Interviewer: The binder covers a stretch of beta sheet, with neighbouring loops and helices, on a STAS/SEC14 domain-containing protein from Blastopirellula.

The target sequence is: MENEDFIEYMGDYISVVTTGSDSYARSMTLWKKIIAACQKYNCNNILGQSQTQGELSTMDSFKHIEVFQEAGVTWKHRVAWVASDPEKFEQLKFVETVLRNRSLVNGGLFRTVEEARNWLRGDVTAKAGASKATESN

The starting nanobody is: ELQLVESGGGLVQAGGSLTVSCAASGRTFSEFDFGWSRQAPGKERELVAVIFRRGLWFYADTVKGRFTISRDNAKNTLYLQMNSLKPEDTAMYYCAAVVNGPEIPQYWGQGTQVTVSG

A model of the two together, with the target as the first chain:
């Protein structure tokens, strides 16, 4: 019971906060819960924030393909994930690349919540990790 | 059924401190993870802090080092101590409770207003 997730519907997005340790099993459980929340609240906008510790192995990173497929994450789910810690950002960037190479994610990785919220609200084409120009809703 | 009531909001000068509280009733307080969220006029509601039933915590980057979330299970009360307040902290503050399980029920309070002048 070292995995702690806080999932809350915020009115126009699902807020997800994760703490504790990363693992494949934790990610599978988490994403199933996220998709369940999307269904319960009829909301496909997801804003996640990671405060987890540890590193995902290369194998665990590739296993996220299976996580998204089994949890039922599709292109209709708009996923904005925030990691303000530079080392966590680089770890998640590898996972994002794996998923994007398989067309399994519609979304991106951001350094700030504000960038993520702006992307969710207005610009489906905004690039992950970019802090440049944003379009209004 | 869990009921949440926030209190302790008010007007405070920039640089000052304020503690808001959330009293819970109707269900076992220790079953829940709790969070504080806030919504400023014209802005989206944002998560500020979380305290998990097992003692882990999370703070939004905008409040790290200034805000402290805590829970008192004996009093069924959640607290948010806010220090070094800035005008951009002005918002309605809501507590929320979530059960970590296969269903994701959530409960909200009605909110308490915090206004930071200066």
């Amino acid at each position: 019971m070292e995995n702690e997730d806080f999932i809350e519907y915020m009115g126009d997005y699902i807020s997800v906060v994760t703490t504790g340790s990363d693992s494949y099993a934790r990610s599978m459980t988490l994403w199933k819960k996220i998709i369940a929340a999307c269904q319960k609240y009829n909301c496909n906008n997801i804003l996640g924030q990671s405060q987890t510790q540890g590193e995902l192995s290369t194998m665990d990173s590739f296993k996220h393909i299976e996580v998204f497929q089994e949890a039922g994450v599709t292109w209709k789910h708009r996923v904005a994930w925030v990691a303000s810690d530079p080392e966590k950002f680089e770890q998640l960037k590898f996972v994002e690349t794996v998923l994007r190479n398989r067309s399994l994610v519609n979304g991106g990785l951001f350094r700030t919540v504000e960038e993520a919220r702006n992307w969710l609200r207005g610009d489906v084409t905004a690039k992950a990790g970019a802090s440049k120009a944003t379009e209004s809703n | 059924e869990l009921q949440l009531v926030e209190s302790g909001g008010g007007l405070v000068q920039a640089g000052g401190s304020l503690t808001v509280s959330c009293a819970a009733s109707g269900r076992t307080f220790s079953e829940f993870d709790f969070g504080w969220s806030r919504q400023a006029p014209g802005k989206e509601r944002e998560l500020v802090a979380v305290i998990f039933r097992r003692g882990l915590w999370f703070y939004a980057d905008t409040v790290k080092g200034r805000f402290t979330i805590s829970r008192d299970n004996a009093k069924n009360t959640l607290y948010l101590q806010m220090n070094s307040l800035k005008p951009e902290d002005t918002a309605m503050y809501y507590c929320a409770a979530v059960v970590n399980g296969p269903e994701i029920p959530q409960y909200w309070g009605q909110g308490t207003q915090v206004t930071v002048s200066g």

What does that surface offer?

Designer: The target's strands mix hydrophobic residues, such as Phe6, Tyr9 and Val17, with acidic Glu4 and Glu8, while its helices add lysines and arginines. Numbering runs sequentially along each chain, without an antibody scheme. All structures and binding effects here come from computation, not measurement.

Interviewer: In the binder's CDR3, Val98 rests on target Phe6, and Ile104 on target Ile7 and Lys33. With Val98Leu and Ile104Glu, is binding tightened or loosened?

Designer: Greatly loosened, by the look of the prediction, so the start remains the incumbent, our best design so far. No reliable bound arrangement emerges. Glutamate may suit that hydrophobic contact poorly, though leucine could also be responsible.

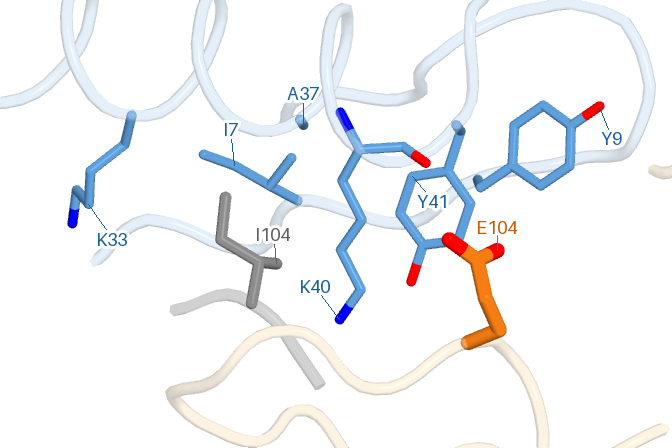
Ile104Glu is overlaid on the earlier pose near target Ile7, Lys33 and Tyr41, with the old side chain gray, the new one orange and target residues blue. Here and below, any dashes link polar atoms that lie close in one sampled model; the text goes by what most predictions agree on, which may be fewer bonds.

Interviewer: Binder Asp33 touches target Phe6, close to the like-charged Glu4. Binder Phe52 covers both, plus Asp5 and Thr19. What's the effect of Asp33Met with Phe52Leu?

Designer: Negative, and strongly so in the prediction. The complex is too uncertain to show new contacts, but leucine may lack the breadth of the aromatic ring.

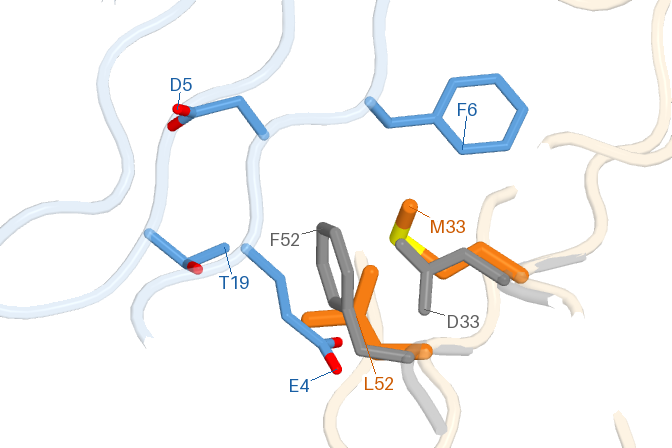
Phe52Leu and Asp33Met are shown with target Glu4, Asp5, Phe6 and Thr19.

Interviewer: Binder Asn100 hydrogen-bonds to target Lys33. Binder Gln106 lies against target Glu8, Tyr9 and Tyr41, bonding to Tyr9's backbone. Where does Asn100His with Gln106Val stand relative to the incumbent?

Designer: Far behind in predicted binding, without a dependable placement. Valine's side chain cannot make glutamine's hydrogen bond, which is one plausible cost.

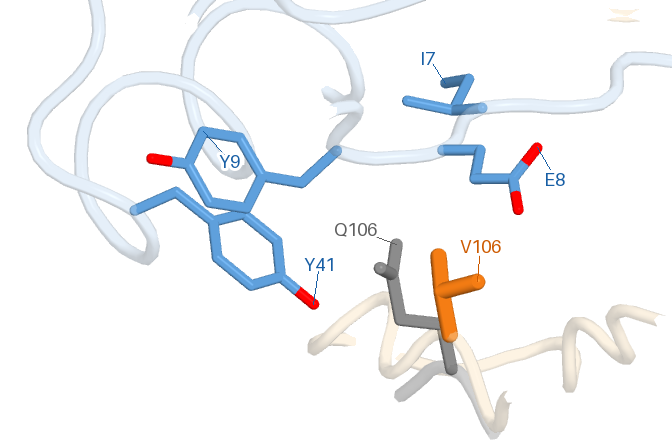
Gln106Val is overlaid on the earlier pose beside target Glu8, Tyr9 and Tyr41.

Interviewer: Binder Arg54, in CDR2, only grazes target Met1 and Glu4. Is the interaction likely to be reinforced by Arg54Tyr, again with Gln106Val?

Designer: No, it is predicted to be severely undermined, and the binder's position is unresolved. Two setbacks sharing Gln106Val cast suspicion on it, though neither isolates it.

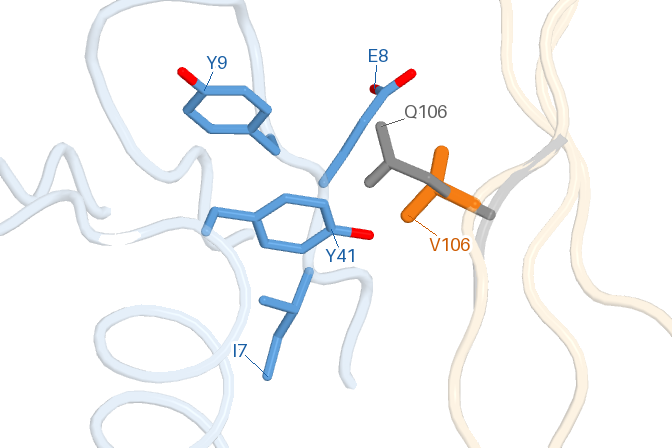
This variant's Gln106Val is superimposed on the earlier pose near target Ile7, Glu8, Tyr9 and Tyr41.

Interviewer: Phe52Leu and Gln106Ala alter the binder's contacts with target Phe6 and Tyr9, respectively. Tighter or looser?

Designer: Much looser, as modelled, with no convincing complex. Shrinking both side chains probably removes support from two parts of the interface.

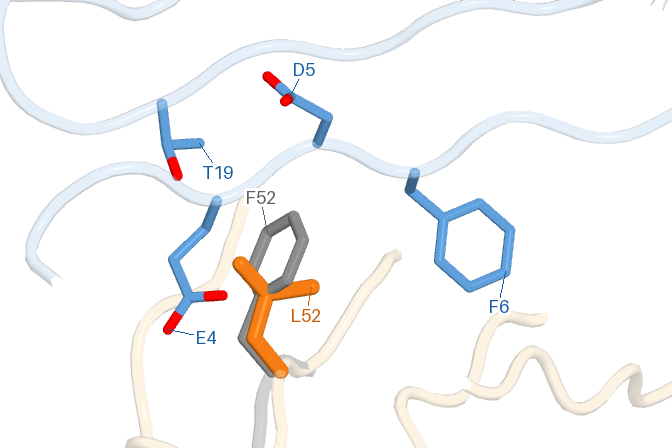
Phe52Leu is laid onto the earlier pose beside target Glu4, Phe6 and Thr19.

Interviewer: Binder Phe34 brushes target Phe6, much as Arg54 brushes the target's N-terminus. What's the effect of Phe34Tyr with Arg54Trp?

Designer: Sharply negative, computationally, with no trustworthy fit. Such light contacts don't explain it, although position 34 usually faces a nanobody's core, where substitutions could disturb the fold.

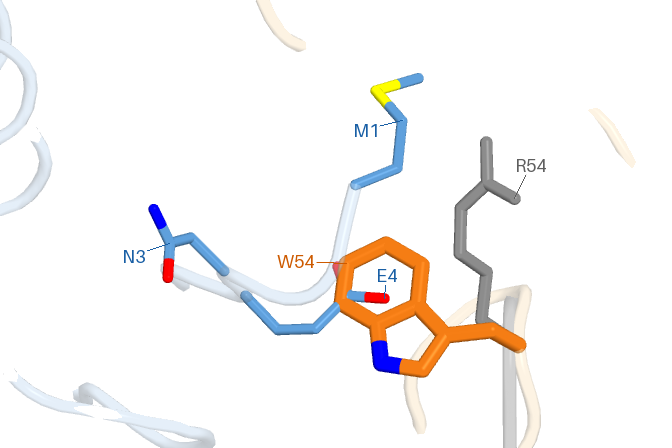
Arg54Trp is overlaid on the earlier pose near target Met1, Asn3 and Glu4.

Interviewer: Where does Asp33Gly with Arg54Asn stand, given that both original binder residues sit near target Glu4?

Designer: Ahead in predicted binding, so it becomes the incumbent. Gly33 hardly reaches target Phe6, while Asn54 bonds to the backbone of target Glu2. Binder Arg53 gains salt bridges to target Glu2 and Glu4 and a backbone hydrogen bond to Glu4, which binder Leu56 stops pressing against. CDR2 may fit this acidic patch better, but neither substitution can claim the credit alone.

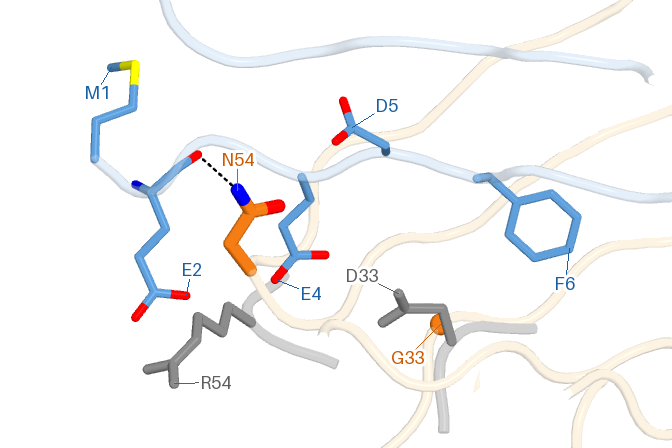
Arg54Asn and Asp33Gly are shown with target Glu2, Glu4 and Phe6.

Interviewer: Arg53Leu replaces that salt-bridging arginine, and Phe34Leu the binder ring skimming target Phe6. Is the interaction likely to be reinforced?

Designer: No, it is expected to be badly undermined, and no clear docking emerges. Leucine cannot pair with the target's glutamates, and the smaller residue at 34 may also unsettle the binder.

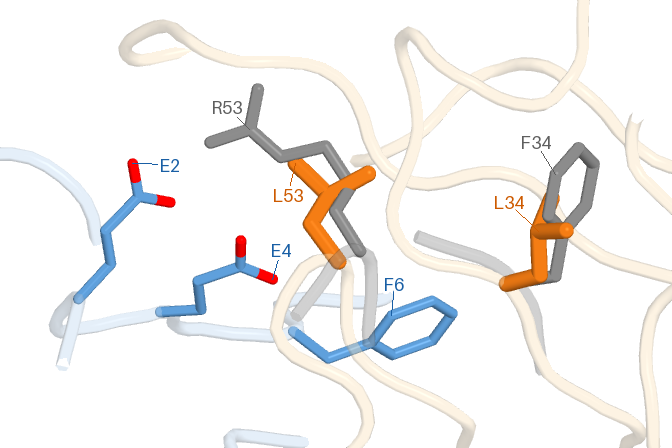
Arg53Leu and Phe34Leu are superimposed on the earlier pose near target Glu2, Glu4 and Phe6.

Interviewer: Suppose Phe34Leu comes with Phe52Tyr, adding a hydroxyl to the ring over target Glu4, Asp5, Phe6 and Thr19. Is binding tightened or loosened?

Designer: Loosened a great deal, the prediction suggests, leaving the new contacts unknown. The hydroxyl may be hard to accommodate, or the recurring Phe34Leu may be responsible.

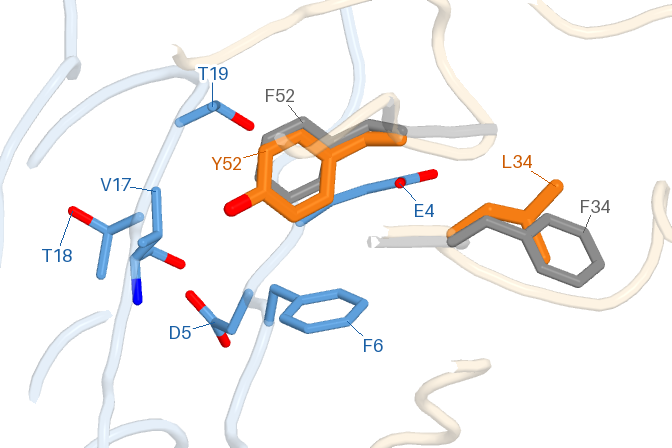
Phe52Tyr and Phe34Leu are laid onto the earlier pose beside target Glu4, Phe6 and Thr19.

Interviewer: Binder Gly33 sits at the edge of target Phe6, and binder Val98 directly against it. What's the effect of Gly33Glu with Val98Ile?

Designer: Strongly negative, as computed, with no settled binding geometry. Both side chains grow and could crowd Phe6, while glutamate also brings negative charge near target Glu4.

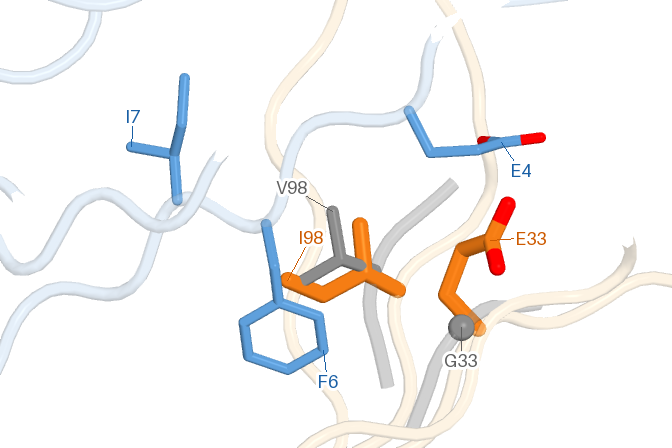
Val98Ile and Gly33Glu are shown with target Glu4, Phe6 and Ile7.

Interviewer: In CDR1, binder Phe34 and Gly35 make only glancing contact with target Phe6. Where does Phe34Leu with Gly35Asp stand?

Designer: Far behind the incumbent in the prediction, with no credible interface. Aspartate may put bulk and charge where there is little room, but Phe34Leu again clouds the attribution.

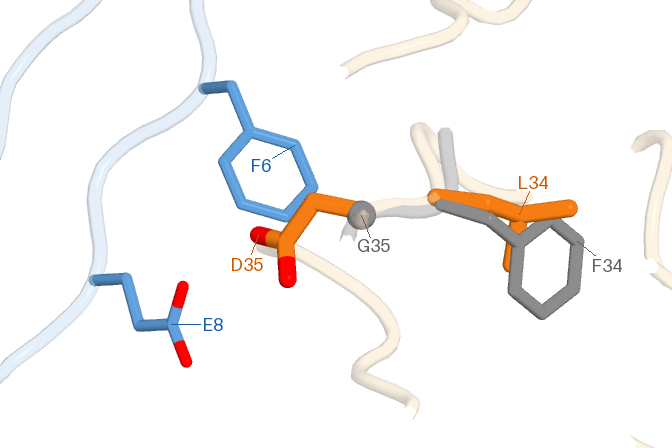
Gly35Asp and Phe34Leu are overlaid on the earlier pose near target Phe6 and Glu8.

Interviewer: Binder Gly33 scarcely meets target Phe6, and binder Pro105 just reaches target Lys40. Are Gly33Asp and Pro105Asn likely to reinforce the interaction?

Designer: Yes, it is predicted to be reinforced, and both carry forward. Asp33 again leans on Phe6, and Asn105 hydrogen-bonds to Lys40. Binder framework residues Glu44 and Asp61 gain hydrogen bonds to target Arg117 and Ser84, respectively. CDR2 loses its bonds to target Glu2 and its backbone bond to Glu4. The gains may outweigh those losses, and aspartate near Glu4 is apparently tolerable.

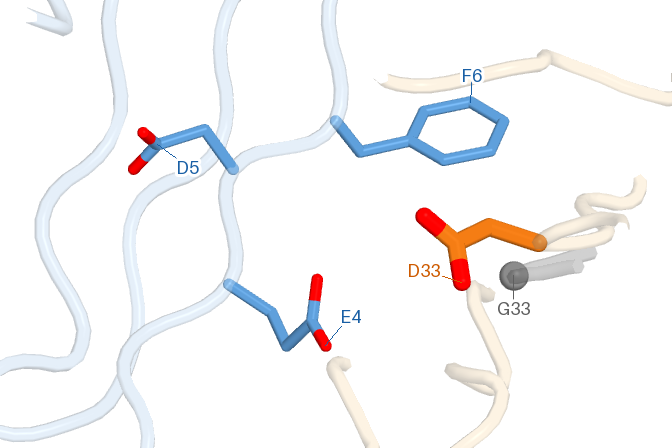
Gly33Asp is shown with target Glu4, Asp5 and Phe6.

Interviewer: Binder Phe58 lies across target Val17, Gln49 and Gln51, while binder Val98 meets Phe6. With Phe58Met and Val98Ile, is binding tightened or loosened?

Designer: Greatly loosened, as modelled, with no contacts reliable enough to describe. Flexible methionine may replace a flat ring poorly, and isoleucine may be too large at 98.

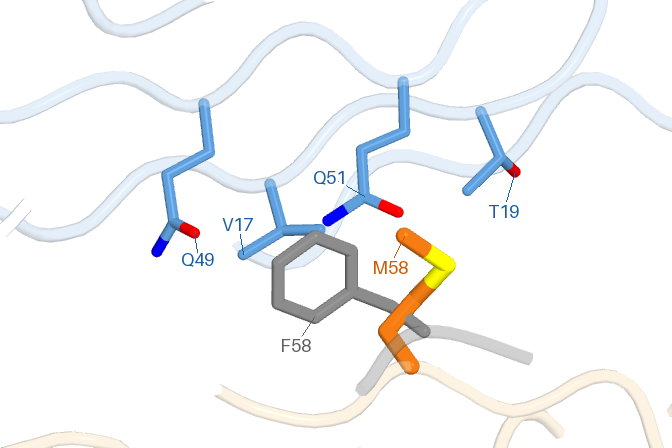
Phe58Met is shown with target Val17, Thr19, Gln49 and Gln51.

Interviewer: What's the effect of Phe52Leu with Phe58Gln, replacing the binder's rings over target Phe6 and Val17?

Designer: Heavily negative in the prediction, which finds no definite placement. Losing both rings probably strips away much of the packing against the sheet.

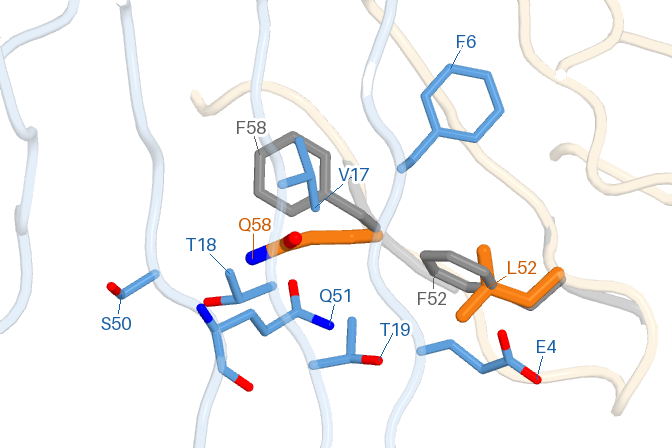
Phe52Leu and Phe58Gln are superimposed on the earlier pose near target Phe6, Val17, Thr19 and Gln51.

Interviewer: Binder Leu56 lightly touches target Glu2, Glu4, Thr19 and Gly20, and binder Asn105 bonds to Lys40. Where does Leu56Gly with Asn105Val stand?

Designer: Ahead in predicted binding, making it the incumbent. Gly56 has no persistent target contact, and Val105 only grazes Lys40. Packing is also lost between binder Phe52 and target Thr19, and between binder Glu44 and target Asp12. The contacts don't readily explain the gain, though glycine might let CDR2 turn more easily.

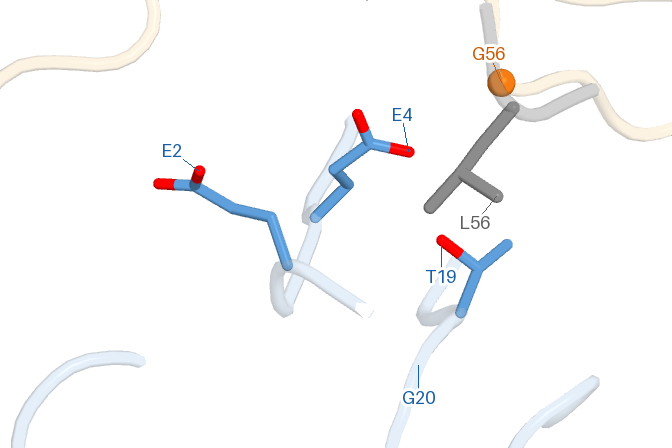
Leu56Gly is shown with target Glu2, Glu4, Thr19 and Gly20.

Interviewer: Binder Phe34 and Ala96 skim target Phe6 and Glu8, respectively. Is the interaction likely to be reinforced by Phe34Ile with Ala96Asn?

Designer: No, it is predicted to be undermined, so the incumbent stays. Ile34 still skims Phe6, and Asn96 hydrogen-bonds to Glu8. Other contacts form, including a salt bridge from binder Glu103 to target Lys40. However, binder Ser37 and Leu47 lose their packing against target Met10, as does binder Gln106 against target Tyr41. The new bonds may not repay that loss.

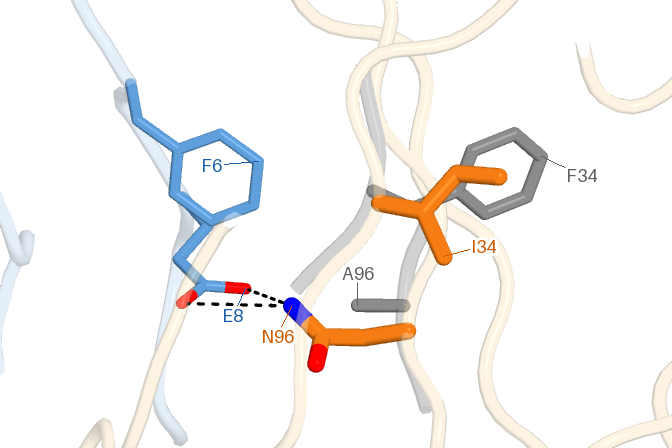
Ala96Asn and Phe34Ile are shown with target Phe6 and Glu8.

Interviewer: Which design ranks highest overall?

Designer: The one carrying Arg54Asn, Leu56Gly and Pro105Val relative to the start, with Asp33 back in place. It is predicted to bind far better than the start, and its interface is confidently modelled.

Its sequence is: ELQLVESGGGLVQAGGSLTVSCAASGRTFSEFDFGWSRQAPGKERELVAVIFRNGGWFYADTVKGRFTISRDNAKNTLYLQMNSLKPEDTAMYYCAAVVNGPEIVQYWGQGTQVTVSG

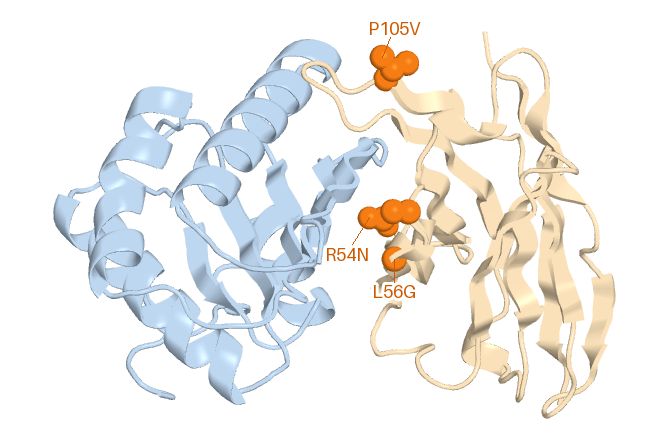
The whole final complex shows the target in pale blue and the binder in pale orange, with side chains that differ from the start as orange spheres.

Interviewer: So what does this target want from a binder?

Designer: The predictions favor surrounding target Phe6 with the binder's aromatic Phe52, compact Val50 and Val98, and short Asp33. They favor another ring, Phe58, over target Val17, hydrophobic Ile104 against target Ile7, and Gln106 bonding to the backbone of target Tyr9. The framework contributes too: Leu47 and Trp108 help cover target Met10, while acidic Glu44 and Glu46 pair with target Arg117.

At the margins, the favored combination is asparagine at 54, now bonded to target Glu4, glycine at 56 and valine at 105. The predictions disfavor variants that replace binder Phe34, Phe52, Phe58 or Gln106, enlarge Val98, or put an acid at 35 or 104. Since the substitutions come in pairs, each of these preferences remains an inference.